Interviewer: We start with a 74-residue minibinder and its target, a Uma2 family endonuclease from Sedimentibacter.

Target: MSEIQDKKHITINEFYKIDFEDGFIYELIDGIVCMSKPNIEHQRISGKIIRKFGDYFDNTECEPLQEIEVKLKEDILVPDISVICDDSNFSEQRYNGAPTIVLEILSPSTTHTDLFTKLYKYEVSGVNEYWIISPKGRTVTIHNFKERTVTVYDETETAKSEIFDGLELKLTDIF

Starting design: EKFRYAVFEFRSAKDGERYLLILVYYDGEFRVYVIPINAKDKRVNLDNIEADLSVLSDEDLKYVEEAMEELKKL

The two are predicted to dock like this:
Amino acid sequence: MSEIQDKKHITINEFYKIDFEDGFIYELIDGIVCMSKPNIEHQRISGKIIRKFGDYFDNTECEPLQEIEVKLKEDILVPDISVICDDSNFSEQRYNGAPTIVLEILSPSTTHTDLFTKLYKYEVSGVNEYWIISPKGRTVTIHNFKERTVTVYDETETAKSEIFDGLELKLTDIF
Amino acid sequence: EKFRYAVFEFRSAKDGERYLLILVYYDGEFRVYVIPINAKDKRVNLDNIEADLSVLSDEDLKYVEEAMEELKKL
Repeated sequence: MSEIQDKKHITINEFYKIDFEDGFIYELIDGIVCMSKPNIEHQRISGKIIRKFGDYFDNTECEPLQEIEVKLKEDILVPDISVICDDSNFSEQRYNGAPTIVLEILSPSTTHTDLFTKLYKYEVSGVNEYWIISPKGRTVTIHNFKERTVTVYDETETAKSEIFDGLELKLTDIF
Repeated sequence: EKFRYAVFEFRSAKDGERYLLILVYYDGEFRVYVIPINAKDKRVNLDNIEADLSVLSDEDLKYVEEAMEELKKL
């Protein structure tokens, strides 16, 4: 049963006032504070991806960023990687609006949220591509929200963005 | 009109192969698409999904029913 019970719902303003413990990632999703800490495998994969995205976006108008706060309506999300192409929506602490690309790396504790709740929220907010990296399945799935397509790449393939020509991720390099 | 979907991997108990399951909820109806992970063309247009449930075991179908309930909540 995935029913939420006895959890305190808070506002964004209340979320911003919480003195969170260091070393964890905190999100506000439908008024509920969600805490996580990526394991080493997750961080290794994230590091490999950010280096490839960094090389691609270098000297462009876009930048890939790790673990920034993204404000979508009343939610505060922290994607593993966000590609930001419009820097006019930054505040001091977070990006206010939908990144162009969001990338999440699945873990046992976050898989349900990434596949259902966050997929929906990223789609309705205006994200263009949502990349889901499955370490267990050794796959990358790319959701193109604008074209309403889904493409899966297995561990022998190269995942390719449909909105950034030449942005690719060879799966043997990250798994 | 609410369009919602989920995509997840599974290994079929019937043949041991890996598949991608795409579950679409629109206008009160569900559509399910299953594609082998090693298929040559794995780009799926969500507006033109045709169901093929032949590779799903009873256990797989139970998981799909749970996912359907999650999509309704969104």

How does the binder sit?

Designer: All structures and binding outcomes here are computed, not measured. Residues numbered above 100 are the target's, and the rest are the binder's. Binder Val44 and Leu46 form backbone hydrogen bonds with target Val150 and Arg148. The binder's first strand crosses the target's sheet and reaches Phe116 on a target helix, which the binder's own helix also touches.

Interviewer: Take F8Y/R43L. Phe8, on the first strand, touches Phe116. Arg43 lies against Thr149 and Thr151 and forms a salt bridge with Glu162. True or false: this mutant binds less well than the start.

Designer: True, it is predicted to bind far less well. Tyr8 adds contact with His112, but Leu43 keeps only Thr149. The lost salt bridge is a plausible cost, though the new hydroxyl could also hurt.

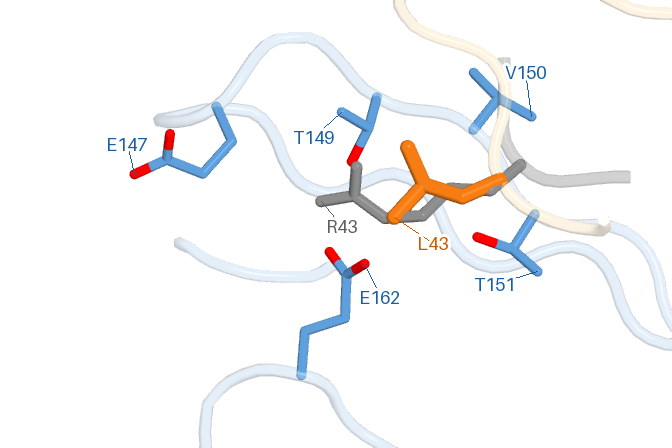
R43L near target Thr149, Thr151 and Glu162, with the old side chain gray, the new one orange and target residues blue. Only one of the repeated predictions is pictured each time, with dashes for its possible hydrogen bonds; the text follows the consensus of the predictions, so the two can differ.

Interviewer: Ala6 on the strand and Ala67 on the helix both touch Phe116. How does A6I/A67R change binding?

Designer: It erodes predicted binding. Both replacements still touch Phe116, so contacts alone don't explain it. Added bulk, or a charge beside that ring, may fit poorly.

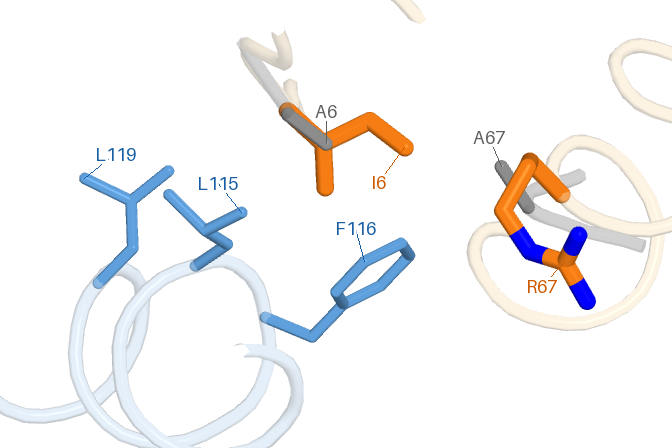
A6I/A67R beside target Leu115, Phe116 and Leu119.

Interviewer: Tyr5 nestles among Leu119, His143 and Val150 and hydrogen-bonds to His143, while Phe8 meets Phe116. What happens with Y5F/F8Y?

Designer: Binding likely drops sharply, and the binder can't be placed with confidence. Phe5 lacks the hydroxyl for that hydrogen bond, but Tyr8 appears in both steep drops, so either could be responsible.

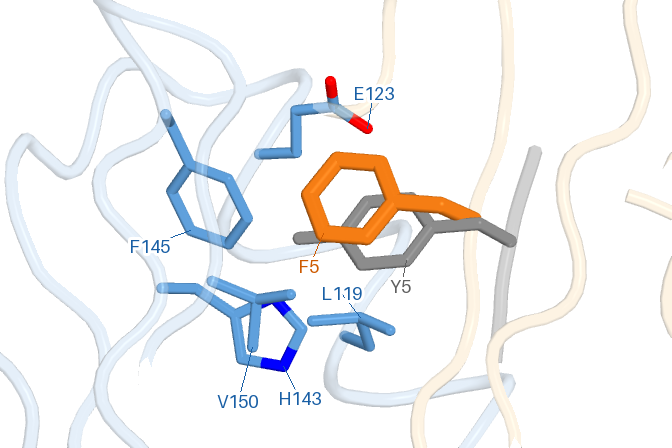
Y5F near target Leu119, His143 and Val150.

Interviewer: In V7A/E70I, strand residue Val7 touches His143 and Val150. Helix residue Glu70 touches His112 and Phe116, hydrogen-bonding to the histidine. True or false: binding weakens.

Designer: False, predicted binding improves, and this becomes the best design so far. Ala7 only grazes the target, while Ile70 keeps both neighbors without the hydrogen bond. A nonpolar side chain may suit Phe116, or the smaller Ala7 may let the strand settle.

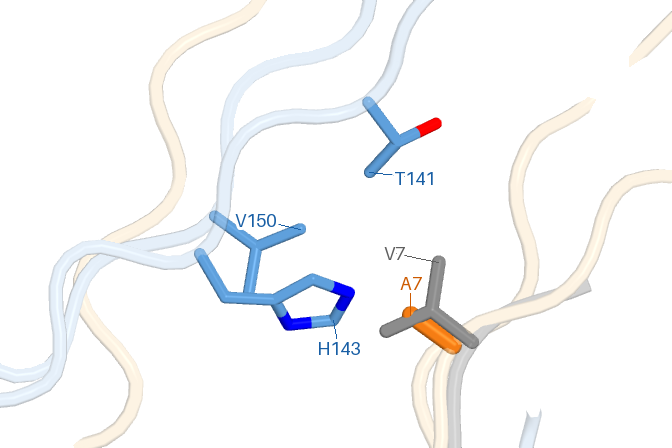
V7A beside target Thr141, His143 and Val150.

Interviewer: Tyr5 now also touches Phe145. Loop residue Leu46 rests against Arg148 and Val150, besides its backbone bond. Briefly, what does Y5E/L46N do?

Designer: It badly erodes predicted binding and leaves the binder's placement uncertain. Both substitutions put polar groups on largely nonpolar surface, probably shedding water with little in return.

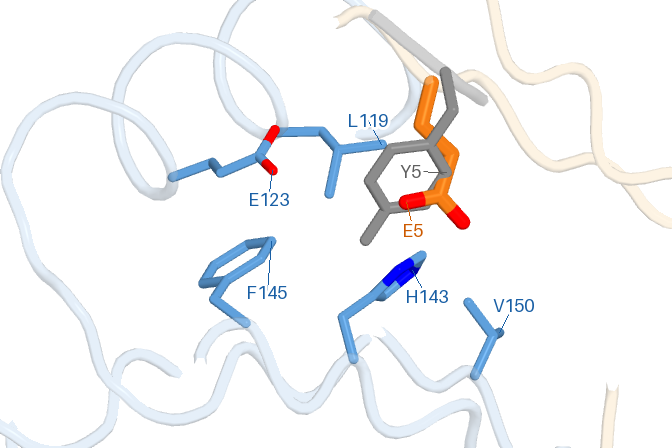
Y5E laid onto the earlier design's pose, near target Leu119, His143, Phe145 and Val150.

Interviewer: Y5H/L74H changes that same tyrosine and the terminal Leu74, which touches Tyr120. What happens to binding?

Designer: It likely goes down. His5 keeps the His143 hydrogen bond and Phe145 contact but loses Leu119 and Val150, while His74 still meets Tyr120. Position 5 may need tyrosine's reach as well as a hydrogen bond.

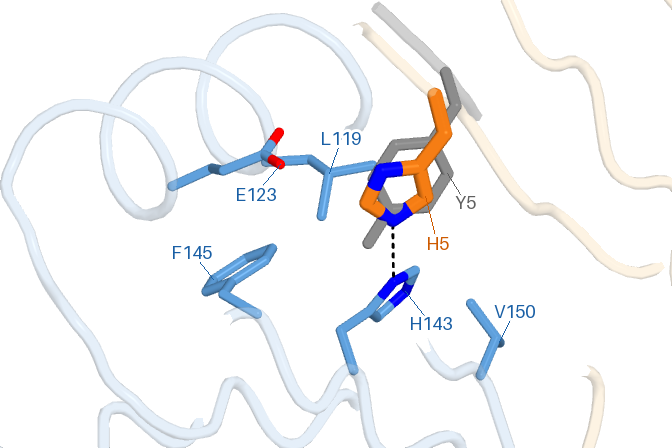
Y5H among target Leu119, His143, Phe145 and Val150.

Interviewer: F3V/K42F alters two loops. Phe3 leans on Arg148, and Lys42 touches Val152 and pairs with Glu157. True or false: this binds less well than the best design so far.

Designer: True, and the predicted loss is large. Val3 hardly reaches Arg148. Phe42 makes a backbone hydrogen bond with Val152 but cannot form the salt bridge. Either loss could outweigh the small contacts gained nearby.

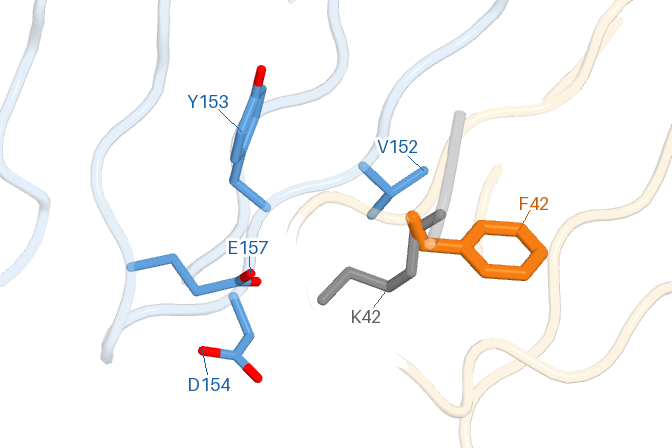
K42F beside target Val152, Asp154 and Glu157.

Interviewer: Ala6 faces Phe116, and Leu20, on the second strand, touches Val152. How does A6L/L20N affect binding?

Designer: It greatly erodes predicted binding. Both keep their partners, so the contacts say little. Leu6 may crowd Phe116, and polar Asn20 is probably a poor match for valine.

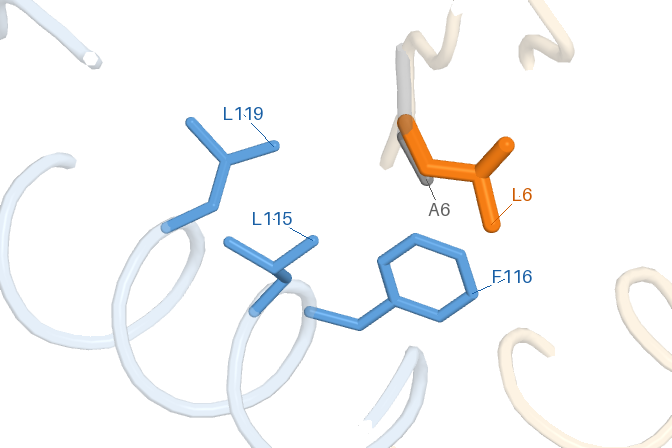
A6L beside target Leu115, Phe116 and Leu119.

Interviewer: Lys2 just brushes Tyr120, and Arg4 lies against it. What happens with K2D/R4K?

Designer: Binding likely stays put. Asp2 has no lasting contact, and Lys4 takes over against Tyr120, suggesting a tolerant edge. Neither substitution is kept.

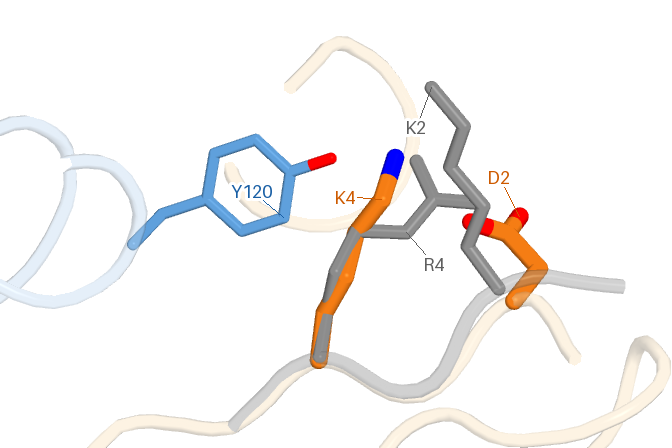
K2D/R4K near target Tyr120.

Interviewer: In A6Y/N45L, Ala6 touches Phe116, and strand residue Asn45 skims Arg148 and Thr149. True or false: binding weakens.

Designer: True, it is predicted to weaken. Leu45 remains peripheral. Tyr6 hydrogen-bonds to His112 and touches Leu115 and Phe116, but Phe8 loses Phe116. The large ring may gain contacts at its neighbor's expense.

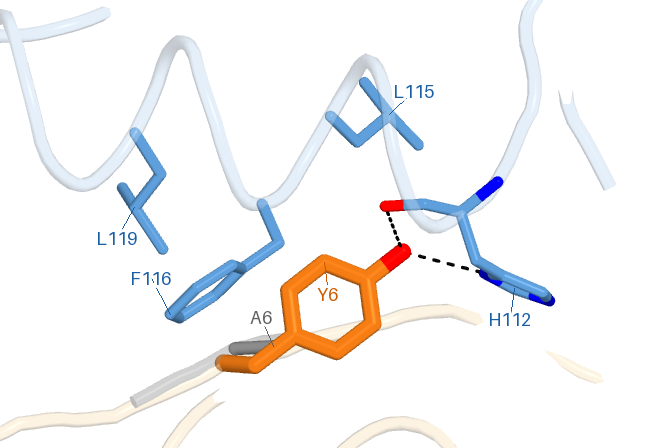
A6Y among target His112, Leu115, Phe116 and Leu119.

Interviewer: Loop residue Asp47 forms a salt bridge with Arg148, and Ile70 touches His112 and Phe116. What does D47N/I70V do?

Designer: It leaves predicted binding about as is, and isn't kept. Asn47 loses the salt bridge, and Val70 retains only Phe116. Neither lost contact seems essential.

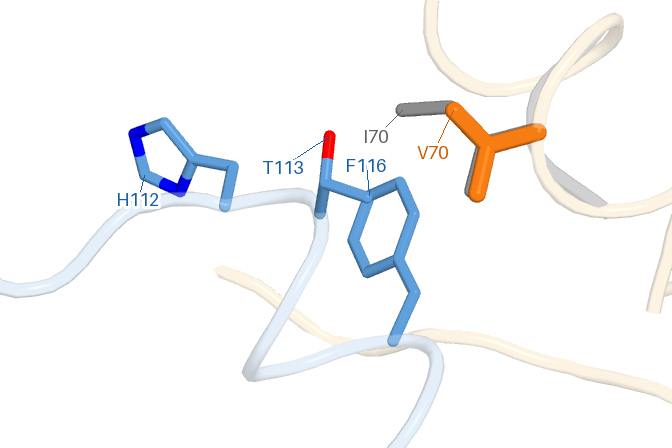
I70V near target His112, Thr113 and Phe116.

Interviewer: Phe8 and Ala67 both touch Phe116. What happens with F8V/A67L?

Designer: Binding likely goes up, making this the best design so far. Val8 and Leu67 each touch both His112 and Phe116, and binder Tyr63 gains a hydrogen bond to His112. Shrinking the strand residue may make room for the larger helix residue, though neither is tested alone.

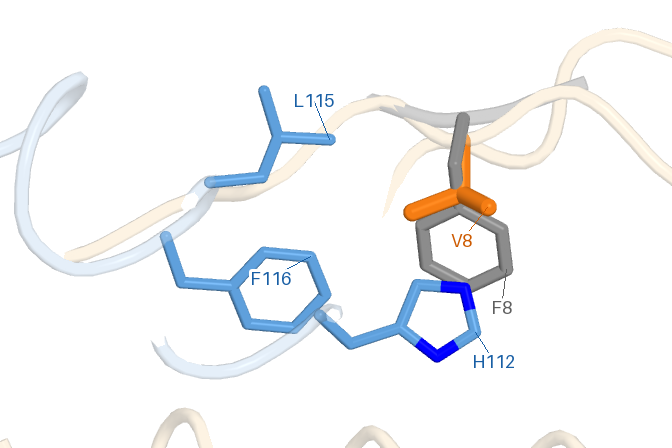
F8V beside target His112, Leu115 and Phe116.

Interviewer: For A6G/L74I, Ala6 touches Phe116, and Leu74 now touches Phe116 and Thr117. True or false: binding weakens.

Designer: False, it is predicted to bind about as well, and the best design so far stands. Gly6 makes only glancing contact, while Ile74 adds Tyr120. Position 6 seems to tolerate shrinking better than growing.

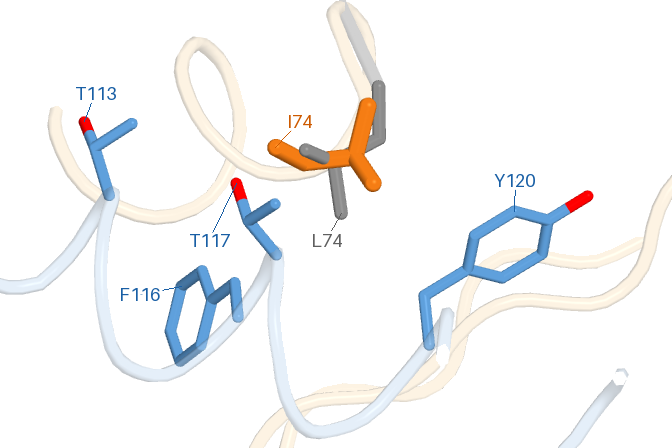
L74I near target Phe116, Thr117 and Tyr120.

Interviewer: Lys42 now has a backbone bond to Val152 and salt bridges to Asp154 and Glu157. Asp47 pairs with Arg148. How does K42R/D47Y change binding?

Designer: It erodes predicted binding. Arg42 keeps Val152 and Glu157 but loses Asp154, and Tyr47 touches Arg148 without a salt bridge. Since the Asn47 mutant tolerates losing that bridge, I suspect arginine's fit or tyrosine's bulk.

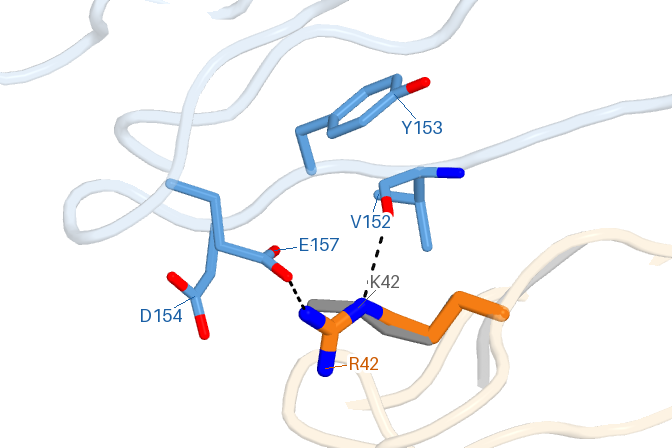
K42R beside target Val152, Asp154 and Glu157.

Interviewer: Strand residue Glu9 hydrogen-bonds to Ser134 and Thr139, and Leu67 touches His112 and Phe116. What happens with E9N/L67N?

Designer: Binding likely goes down. The shorter Asn9 reaches only Thr139, and both Asn67 and Tyr63 lose His112. Weaker polar anchoring and looser nonpolar packing could each contribute.

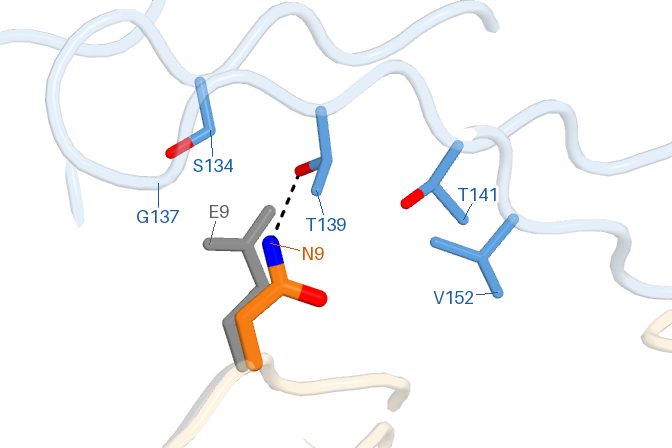
E9N near target Ser134 and Thr139.

Interviewer: In I37V/L74V, loop residue Ile37 touches Val152, and Leu74 touches Phe116 and Thr117. True or false: binding weakens.

Designer: False, predicted binding is about the same, and neither is kept. Both valines retain those partners, with Val37 adding Asp154 and Val74 adding Tyr120. Smaller nonpolar side chains seem adequate here.

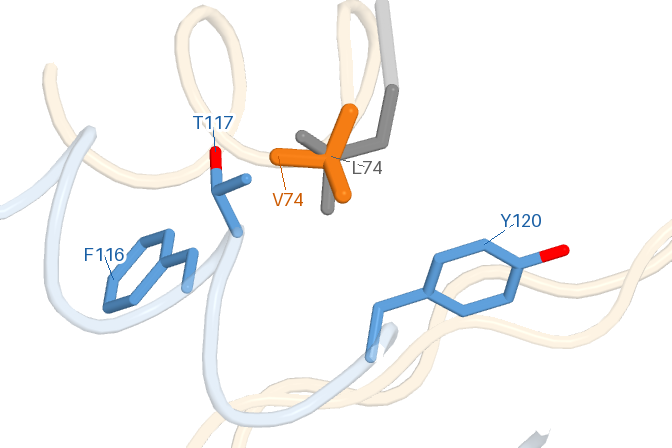
L74V near target Phe116, Thr117 and Tyr120.

Interviewer: Arg18, on the second strand, hydrogen-bonds to the backbone of Gly137, and Ile37 touches Val152. What does R18H/I37R do?

Designer: It erodes predicted binding. His18 has no lasting target contact. Arg37 takes over the Gly137 bond but leaves Val152, and Tyr63 and Leu67 lose His112. Replacing the hydrogen bond apparently doesn't make up for the lost packing.

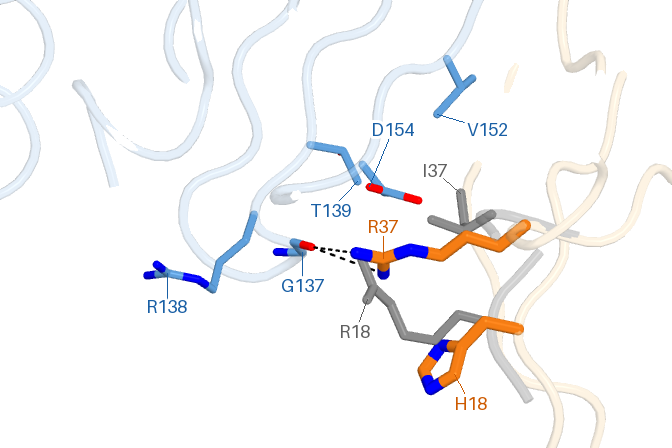
R18H/I37R near target Gly137 and Val152.

Interviewer: Ala7 grazes Leu115, Leu119, His143 and Val150, while Lys42 holds Val152, Asp154 and Glu157. What happens with A7Y/K42I?

Designer: Binding likely falls steeply, with no reliable placement of the binder. Tyrosine may be too large for position 7, and isoleucine cannot form lysine's salt bridges.

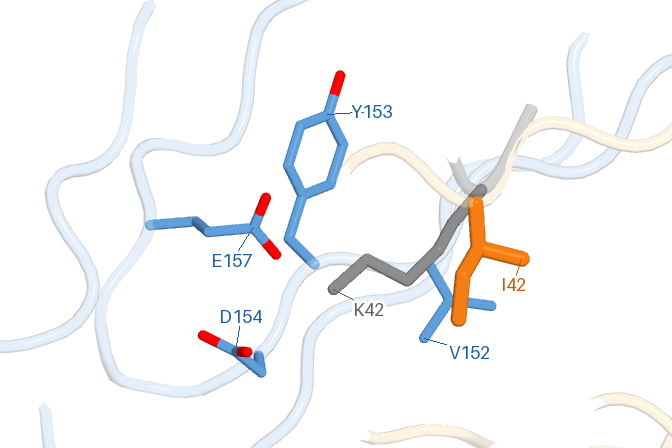
K42I near target Val152, Asp154 and Glu157.

Interviewer: Which design is best overall?

Designer: The one carrying V7A/F8V/A67L/E70I. It is predicted to bind far better than the start, with a confidently modelled interface.

Final design: EKFRYAAVEFRSAKDGERYLLILVYYDGEFRVYVIPINAKDKRVNLDNIEADLSVLSDEDLKYVEELMEILKKL

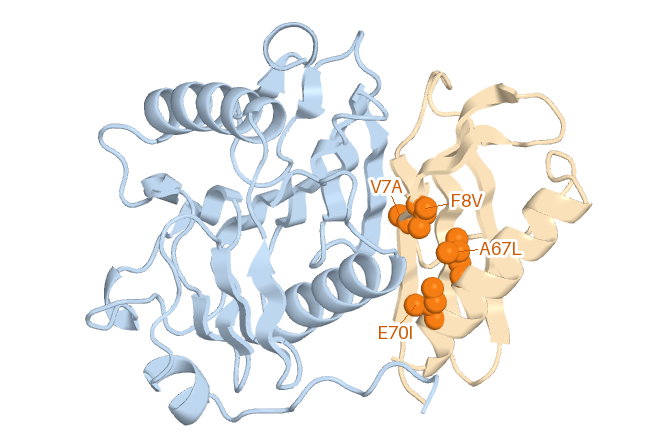
The final complex, with the target pale blue, the binder pale orange and side chains that differ from the start as orange spheres.

Interviewer: What does this target want from a binder?

Designer: The predictions favor nonpolar cover around target His112 and Phe116, from binder Val8, Leu67, Ile70, Leu71 and Leu74, with Tyr63 hydrogen-bonding to His112. They favor small residues at 6 and 7, and tyrosine at 5 to touch Leu119, Phe145 and Val150 while bonding to His143.

Along the target's sheet, the favored design keeps the backbone bonds from Val44 and Leu46, Phe3 against Arg148, and nonpolar residues at 20 and 37 against Val152. Its polar anchors are Glu9 to Ser134 and Thr139, Arg18 to Gly137, Lys42 to Asp154 and Glu157, and Arg43 to Glu162.

Substitutions always come in pairs here, so individual roles remain inferences. Still, the predictions argue against bulk at 6 or 7, tyrosine at 8, polar residues at 20, 46 or 67, and replacing Tyr5, Lys42 or Arg43.